# Side-chain substitutions in a minibinder for cytochrome b-c1 complex subunit 6

The target was eukaryotic cytochrome b-c1 complex subunit 6.

Target sequence: MADEEPVDQKRHLEEACKPKCVKQLRSYEECVKRIQGDESGHKHCTGQYFDYWSCIDKCVAPIIFSKLK

Starting binder sequence: SAQEEQDVEDILDIMQGFLDAFMAGPTEESKKALVDRVKEGSRKSGSSMKTVADYFILFAHGRDPDFQKLVSDVALTALAESQ

Modelled complex:
């Protein structure tokens, strides 16, 4: 358990936190579908992507931060 | 504890600062402000600058490559300035 690399530990916690952020993930996926036909290549879903990761970070940070102390 | 909760909130506020700067288009001014915030985060939490820098780099890992570079550049600059 304590022998895992920090990146692997973070990824494990991110997977455990995903169910709490389904709304944000859905928003990102809907954005991706909306831009699939975009010929310009200028449209993007960066904000929705970061909304999802912000939600994940809020769930993961308390756990990771307590481990680093 | 209330201190641990405050430290987590401070770290998350700094993470939000990275996202805001990235979305707005980072500038030399916004990057400098983030360096200062990271250094203050280390002082307030009592964690070493290395621990704090590693934390932000860890949280940016696997995200947008340009976002990851912004976070890494700022965190490593803050670490270098604290040496």
């Amino acid at each position: 358990m304590a022998d895992e690399e920090p990146v692997d530990q973070k990824r494990h916690l991110e997977e455990a936190c995903k169910p709490k952020c389904v709304k944000q993930l859905r928003s990102y996926e809907e954005c991706v579908k909306r831009i699939q036909g975009d010929e310009s290549g200028h449209k993007h879903c960066t904000g929705q992507y970061f909304d999802y990761w912000s939600c994940i970070d809020k769930c993961v940070a308390p756990i990771i931060f307590s481990k680093l102390k | 504890s209330a201190q641990e909760e405050q430290d987590v909130e401070d770290i998350l506020d700094i993470m939000q600062g990275f996202l805001d700067a990235f979305m707005a288009g980072p500038t030399e001014e916004s990057k400098k402000a983030l360096v200062d915030r990271v250094k203050e985060g280390s002082r307030k939490s009592g964690s070493s600058m290395k621990t704090v820098a590693d934390y932000f780099i860890l949280f940016a890992h696997g995200r947008d490559p340009d976002f990851q570079k912004l976070v890494s550049d700022v965190a490593l600059t803050a670490l270098a300035e604290s040496q």

All structures and binding changes came from a structure prediction model's assessment of each variant's interface, and none was measured.

## 1. Leu19Val, Met23Gln and Phe67Ala

When Leu19Val, Met23Gln and Phe67Ala were made in the binder, predicted recognition of the target continued essentially unaltered. Leu19 and Met23, on the binder's first helix, had rested against target Phe50, and valine and glutamine did the same. Binder position 67 went from having no steady partner to grazing that ring. The surface around target Phe50 thus seemed to accept smaller or more polar neighbours. The starting design remained the template, the best design so far and the basis for the next mutant.

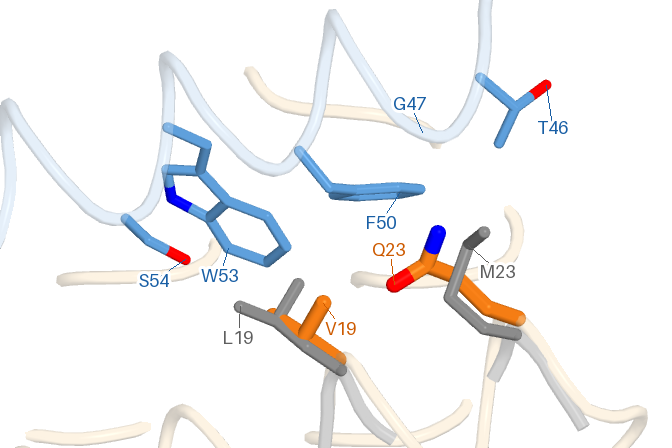
Met23Gln and Leu19Val near target Thr46, Phe50 and Trp53, with old side chains in gray, new ones in orange and target residues in blue. Here and below, any dashes link polar atoms that lie close in one sampled model; the discussion ignores those that don't recur across predictions.

## 2. Glu4Trp, Ser45Met and Phe59Lys

Binding after Glu4Trp, Ser45Met and Phe59Lys was tentatively predicted to be reduced. The mutant could not be placed reliably on the target, so its contacts were unknown. In the template, Glu4 and Ser45 had only brushed the target, whereas Phe59 lay against target Asp57, Val60 and Ala61. Burying a charge on that partly nonpolar patch was a plausible cause, though it was not tested alone. The template was kept.

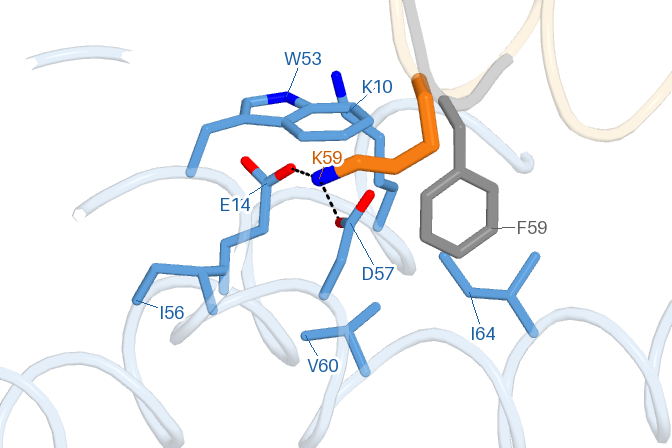
Phe59Lys with target Lys10, Asp57, Val60 and Ile64.

## 3. Ile11Phe

For the Ile11Phe mutant, predicted affinity rose relative to the template. Isoleucine, on the binder's first helix, had touched only target Phe65, while phenylalanine also reached target Ala61. The broader ring probably covered this nonpolar surface better. The gain came even though binder Asp7 lost its salt bridge to target Lys69 and binder Tyr55 lost touch with target Ile64. This mutant became the template.

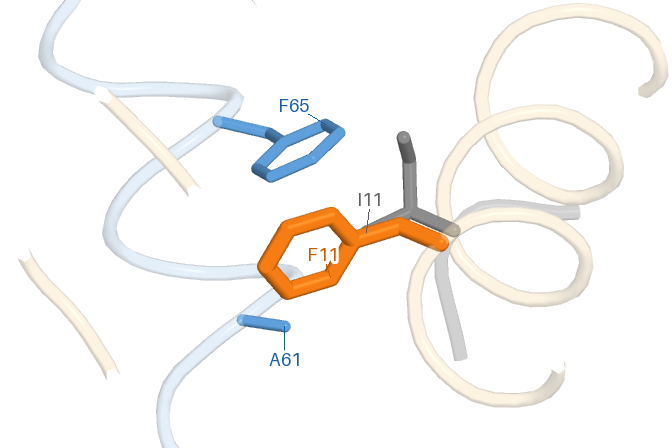
Ile11Phe beside target Ala61 and Phe65.

## 4. Phe11Leu

With Phe11Leu in place, modelled binding was weaker than for the template. Leucine kept the contact with target Phe65 but, like the original isoleucine, fell short of target Ala61. Hydrophobicity alone was apparently insufficient, and the size or flatness of the ring seemed to matter. The binder kept Phe11.

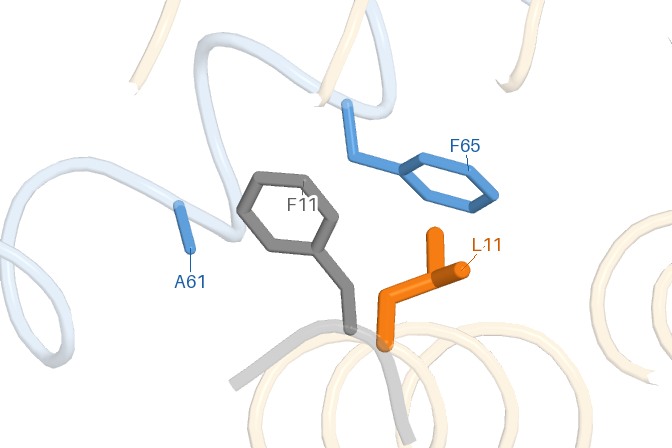
Phe11Leu beside target Ala61 and Phe65.

## 5. Ser47Tyr and Tyr55Leu

The model estimated that Ser47Tyr and Tyr55Leu together boosted binding. Ser47, in a binder loop, had made no lasting contact, but tyrosine reached target Phe65 and Leu68. On the binder's third helix, Tyr55 had touched both of those residues, and leucine kept only Phe65.

Binder Glu4 and Asp7 also settled against target Phe65, and Glu4 hydrogen-bonded to the backbone of target Ser66. Moving the aromatic bulk from helix to loop may have enclosed this hydrophobic patch better, though neither substitution could be credited alone. Both entered the template.

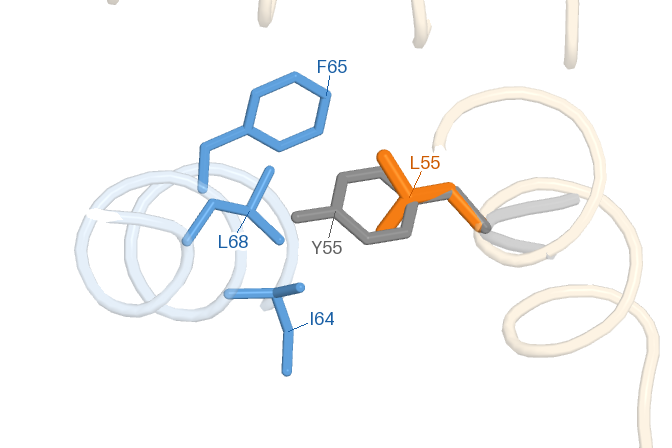
Tyr55Leu with target Ile64, Phe65 and Leu68.

## 6. Met23Ala, His61Phe and Arg63Phe

At first look, Met23Ala, His61Phe and Arg63Phe seemed to hurt predicted binding. In the loop after the binder's third helix, Arg63 had formed salt bridges with target Glu14 and Asp57. Phenylalanine gave these up, keeping contact with target Trp53 and adding Phe50.

Binder Ala23 lost methionine's contacts with target Thr46 and Phe50, while binder Phe61 stayed on target Val7 but lost a backbone hydrogen bond with Lys10. The new aromatic packing apparently could not repay these combined losses, and the mutant was dropped.

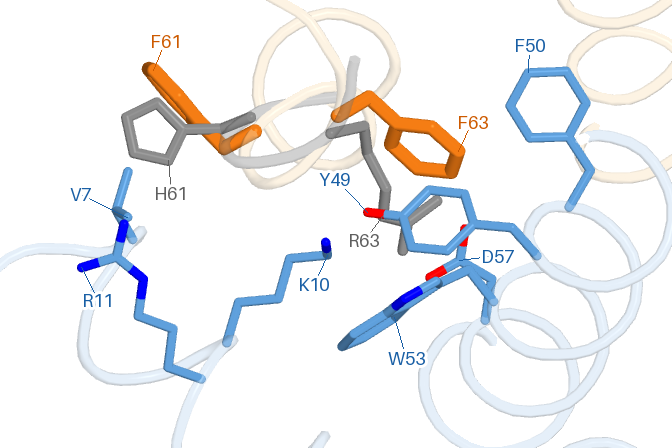
Arg63Phe and His61Phe among target Val7, Lys10, Phe50, Trp53 and Asp57.

## 7. His61Asp

Once His61Asp was made, recognition of the target was predicted to stay much as it was. Aspartate traded histidine's contact with target Val7 for a salt bridge to target Arg11 and retained the backbone hydrogen bond with target Lys10, although binder Phe59 lost its own. Salt bridges often yield little net gain, because both charges must shed water to pair. The template kept His61.

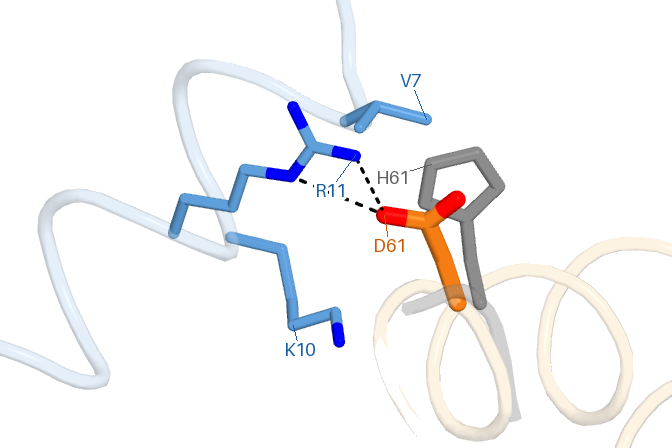
His61Asp near target Val7, Lys10 and Arg11.

## 8. Phe11His, Leu55Val and His61Glu

Computed binding after Phe11His, Leu55Val and His61Glu appeared unchanged. Binder His11 still met target Phe65, and binder Val55 touched both that ring and target Leu68. Glutamate at position 61 preserved the contacts with target Val7 and Lys10. Among other shifts, binder Asp64 gained a backbone hydrogen bond with target Tyr49, while binder Phe59 lost its bond with Lys10. Histidine's flat ring may have stood in for phenylalanine, though offsetting effects were also possible. Nothing was carried forward.

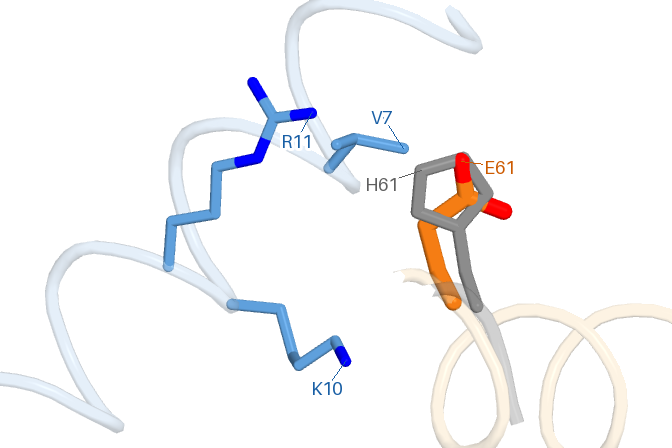
His61Glu near target Val7, Lys10 and Arg11.

## 9. Glu4Gln

For the Glu4Gln mutant, expected affinity stayed level with the template. Glutamate, near the start of the binder's first helix, had formed a salt bridge with target Lys69. Neutral glutamine lost it, stayed against target Phe65, and hydrogen-bonded to that residue's backbone instead of that of Ser66. A charge pair with the target's last residue therefore seemed dispensable. The template did not change.

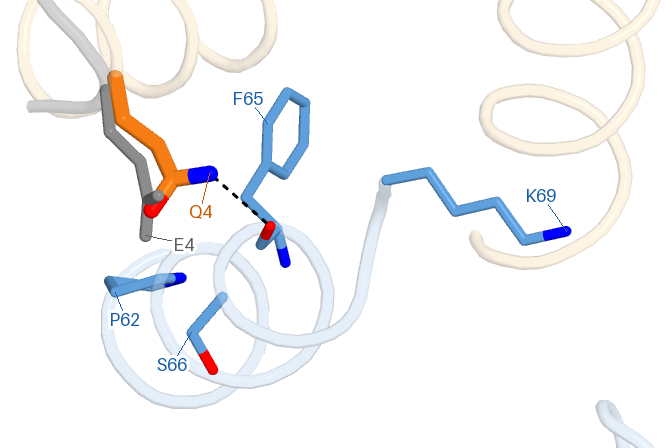
Glu4Gln with target Pro62, Phe65, Ser66 and Lys69.

## 10. Phe11Arg and His61Tyr

With Phe11Arg and His61Tyr in place, predicted binding was far weaker than for the template. Binder Tyr61 kept histidine's contacts and added target Arg11. The binder's new arginine still touched target Phe65, but binder Glu4 and Asp7 came away from that ring, and the hydrogen bond to target Ser66 disappeared. A charge within this hydrophobic cluster was the likelier cause, although a cost from the tyrosine could not be excluded. Both were discarded.

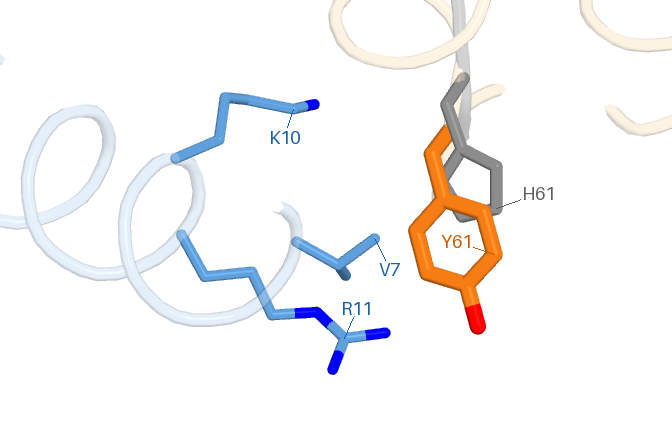
His61Tyr near target Val7, Lys10 and Arg11.

## 11. Phe59Trp

The model estimated that Phe59Trp greatly diminished binding. Phenylalanine, on the binder's third helix, had nestled among target Asp57, Val60, Ala61 and Ile64. Tryptophan touched and hydrogen-bonded to Asp57 but lost the nonpolar partners, along with the backbone hydrogen bond to target Lys10. Its larger ring system probably did not fit the site, and the new polar bond was poor compensation. The template kept Phe59.

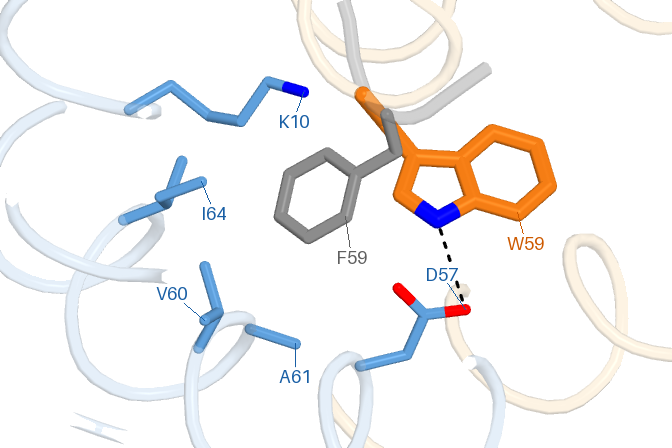
Phe59Trp among target Lys10, Asp57, Val60, Ala61 and Ile64.

## 12. Asp36Lys and Ala75Val

Asp36Lys and Ala75Val looked neutral for predicted binding. These positions, on the binder's second and fourth helices, had no stable contact with the target before or after, which probably explained why even a charge reversal passed unnoticed. Neither was adopted.

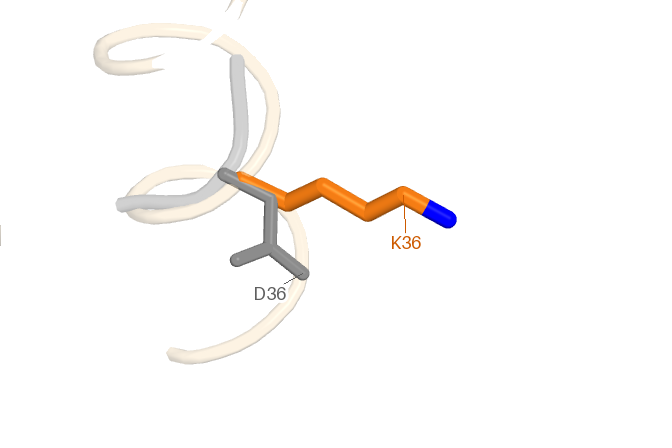
Asp36Lys, with no target residue close enough to be drawn.

## 13. Glu4Leu and His61Ser

When Glu4Leu and His61Ser were introduced, modelled recognition carried on about as before. Binder Leu4 lay against target Phe65 and Ser66 without glutamate's hydrogen bond or salt bridge. Binder Ser61 lost target Val7 but kept the backbone hydrogen bond with Lys10, and binder Thr51 picked up target Leu68. Both substituted positions again appeared permissive, and the template stood.

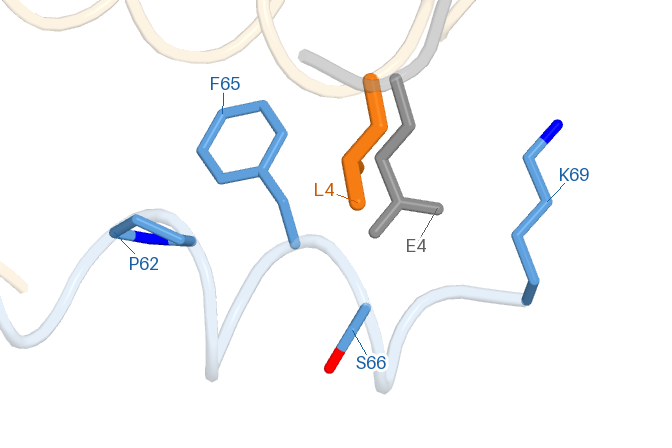
Glu4Leu with target Pro62, Phe65, Ser66 and Lys69.

## 14. Glu4Arg, Asp7Asn and Leu19Ala

Binding after Glu4Arg, Asp7Asn and Leu19Ala was predicted to be greatly improved. Along the binder's first helix, Arg4 lay on target Phe65 and Ser66 without glutamate's polar bonds, Asn7 stayed on target Phe65, and Ala19 still reached target Phe50. Elsewhere, binder Leu55 gained target Leu68, binder Asp64 gained packing and a backbone hydrogen bond with target Tyr49, and binder Leu12 lost target Ala61.

These modest shifts did not fully explain so large a gain. The smaller alanine may have let the binder sit closer, or removing negative charges may have helped, but no mutant separated these effects. All three substitutions entered the template.

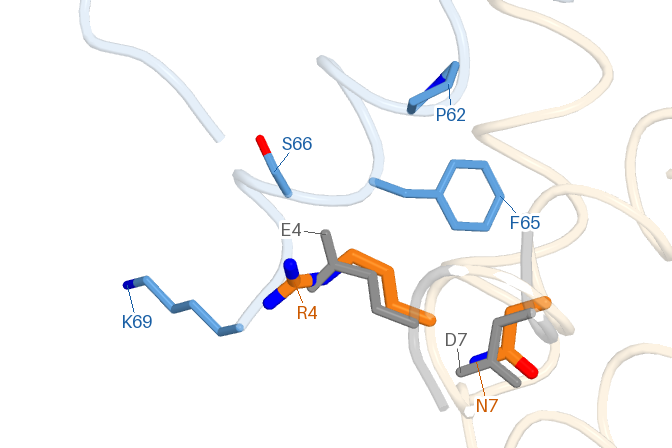
Glu4Arg and Asp7Asn with target Pro62, Phe65, Ser66 and Lys69.

## 15. Phe59Val, His61Glu and Phe67Trp

For the mutant carrying Phe59Val, His61Glu and Phe67Trp, computed affinity held roughly level. Binder Val59 kept the backbone hydrogen bond with target Lys10 but lost all of phenylalanine's packing. Binder Glu61 added a salt bridge to target Arg11, and binder Trp67 lay on target Phe50, as Phe67 did in the template. Position 59 perhaps tolerated shrinking better than enlargement, or the other substitutions hid a loss. The template was retained.

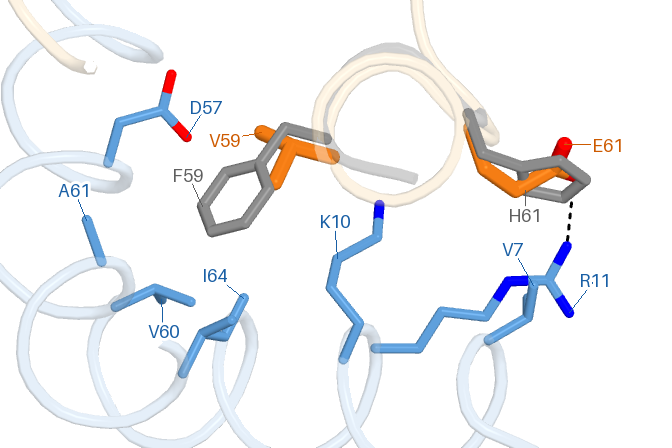
Phe59Val and His61Glu among target Val7, Lys10, Arg11, Asp57 and Val60.

## 16. Phe11Met and Leu12Gln

With Phe11Met and Leu12Gln in place, binding was expected to be weaker than for the template. Binder Met11 maintained contact with target Phe65. Binder Leu12 had leaned on target Asp57 and Lys58, whereas glutamine only skimmed them and Ala61. Even charged residues offer carbon atoms for a leucine to rest against, so the cost could have come from this looser fit, the missing ring at position 11, or both. Neither substitution was kept.

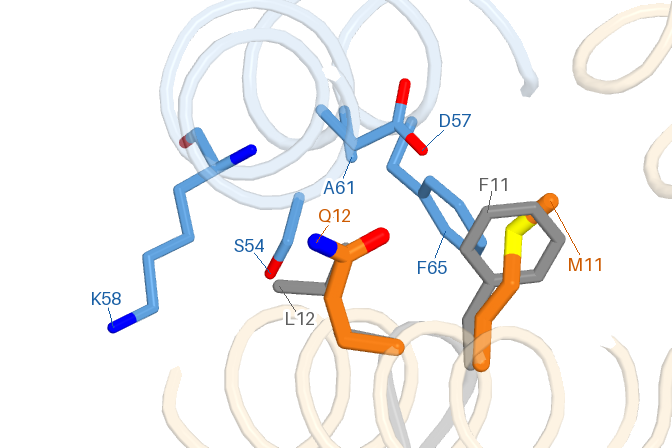
Leu12Gln and Phe11Met beside target Asp57, Lys58, Ala61 and Phe65.

## 17. Leu58Glu and Arg63Met

By the model's estimate, Leu58Glu and Arg63Met diminished binding. Binder Glu58 held on to target Val7 and Lys10 but lost Pro6. Binder Met63 spread over target Tyr49, Phe50 and Trp53 at the expense of the salt bridges to target Glu14 and Asp57, and binder His61 lost its contacts too. As in mutant 6, nonpolar packing seemed a poor exchange for arginine's charge, though neither mutant isolated that trade. The template stayed as it was.

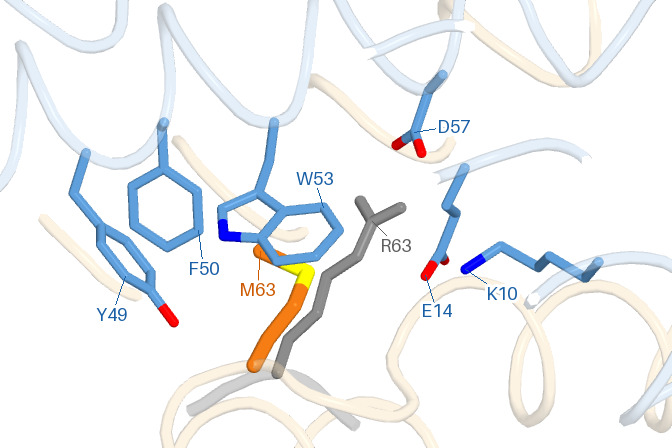
Arg63Met among target Glu14, Tyr49, Phe50, Trp53 and Asp57.

## 18. Arg63Glu

Arg63Glu appeared to hurt predicted binding. Despite lying near the positive target Lys10, arginine had paired with target Glu14 and Asp57 and rested on Trp53. Glutamate merely grazed target Tyr49, and binder His61 and Asp64 each lost part of their hold. Repulsion from the two acidic target residues was a likely reason, and this single substitution supported the value of arginine here. It was not adopted.

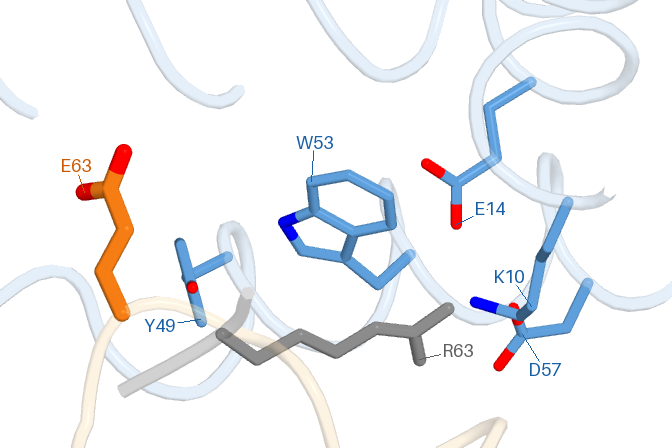
Arg63Glu among target Lys10, Glu14, Tyr49, Trp53 and Asp57.

## What this target wanted from a binder

The best design overall was mutant 14, predicted to bind far better than the start and modelled with a confident interface. It carried Glu4Arg, Asp7Asn, Ile11Phe, Leu19Ala, Ser47Tyr and Tyr55Leu.

Final binder sequence: SAQREQNVEDFLDIMQGFADAFMAGPTEESKKALVDRVKEGSRKSGYSMKTVADLFILFAHGRDPDFQKLVSDVALTALAESQ

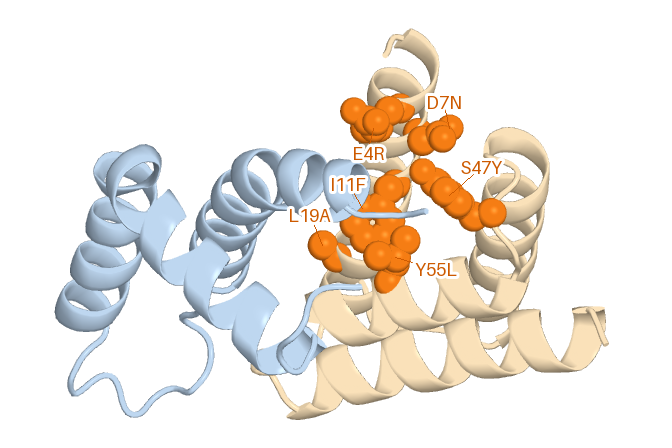
The whole final complex, with the target in pale blue, the binder in pale orange and the side chains that differ from the start as orange spheres.

The predictions favored a hydrophobic enclosure around target Phe65 and Leu68, built from binder Val8, Phe11 and the pairing of Tyr47 with Leu55. At position 11, phenylalanine outperformed both isoleucine and leucine. They also favored arginine at binder position 63, bridging target Glu14 and Asp57, and phenylalanine at position 59, against target Val60, Ala61 and Ile64, although valine passed there in one combination. Binder Leu12, Met23 and Leu58 seemed worth keeping, on the evidence of combined substitutions only.

Binder Arg4, Asn7 and Ala19 were favored as a set. Position 4 otherwise accepted varied side chains, and position 61 accepted small polar or acidic ones, with its backbone hydrogen bond to target Lys10 intact.

The clearest things to avoid in the binder were tryptophan at position 59 and glutamate at 63. With less certainty, the predictions also disfavored a positive charge at 11 or 59, a nonpolar replacement at 63, and phenylalanine or tyrosine at 61.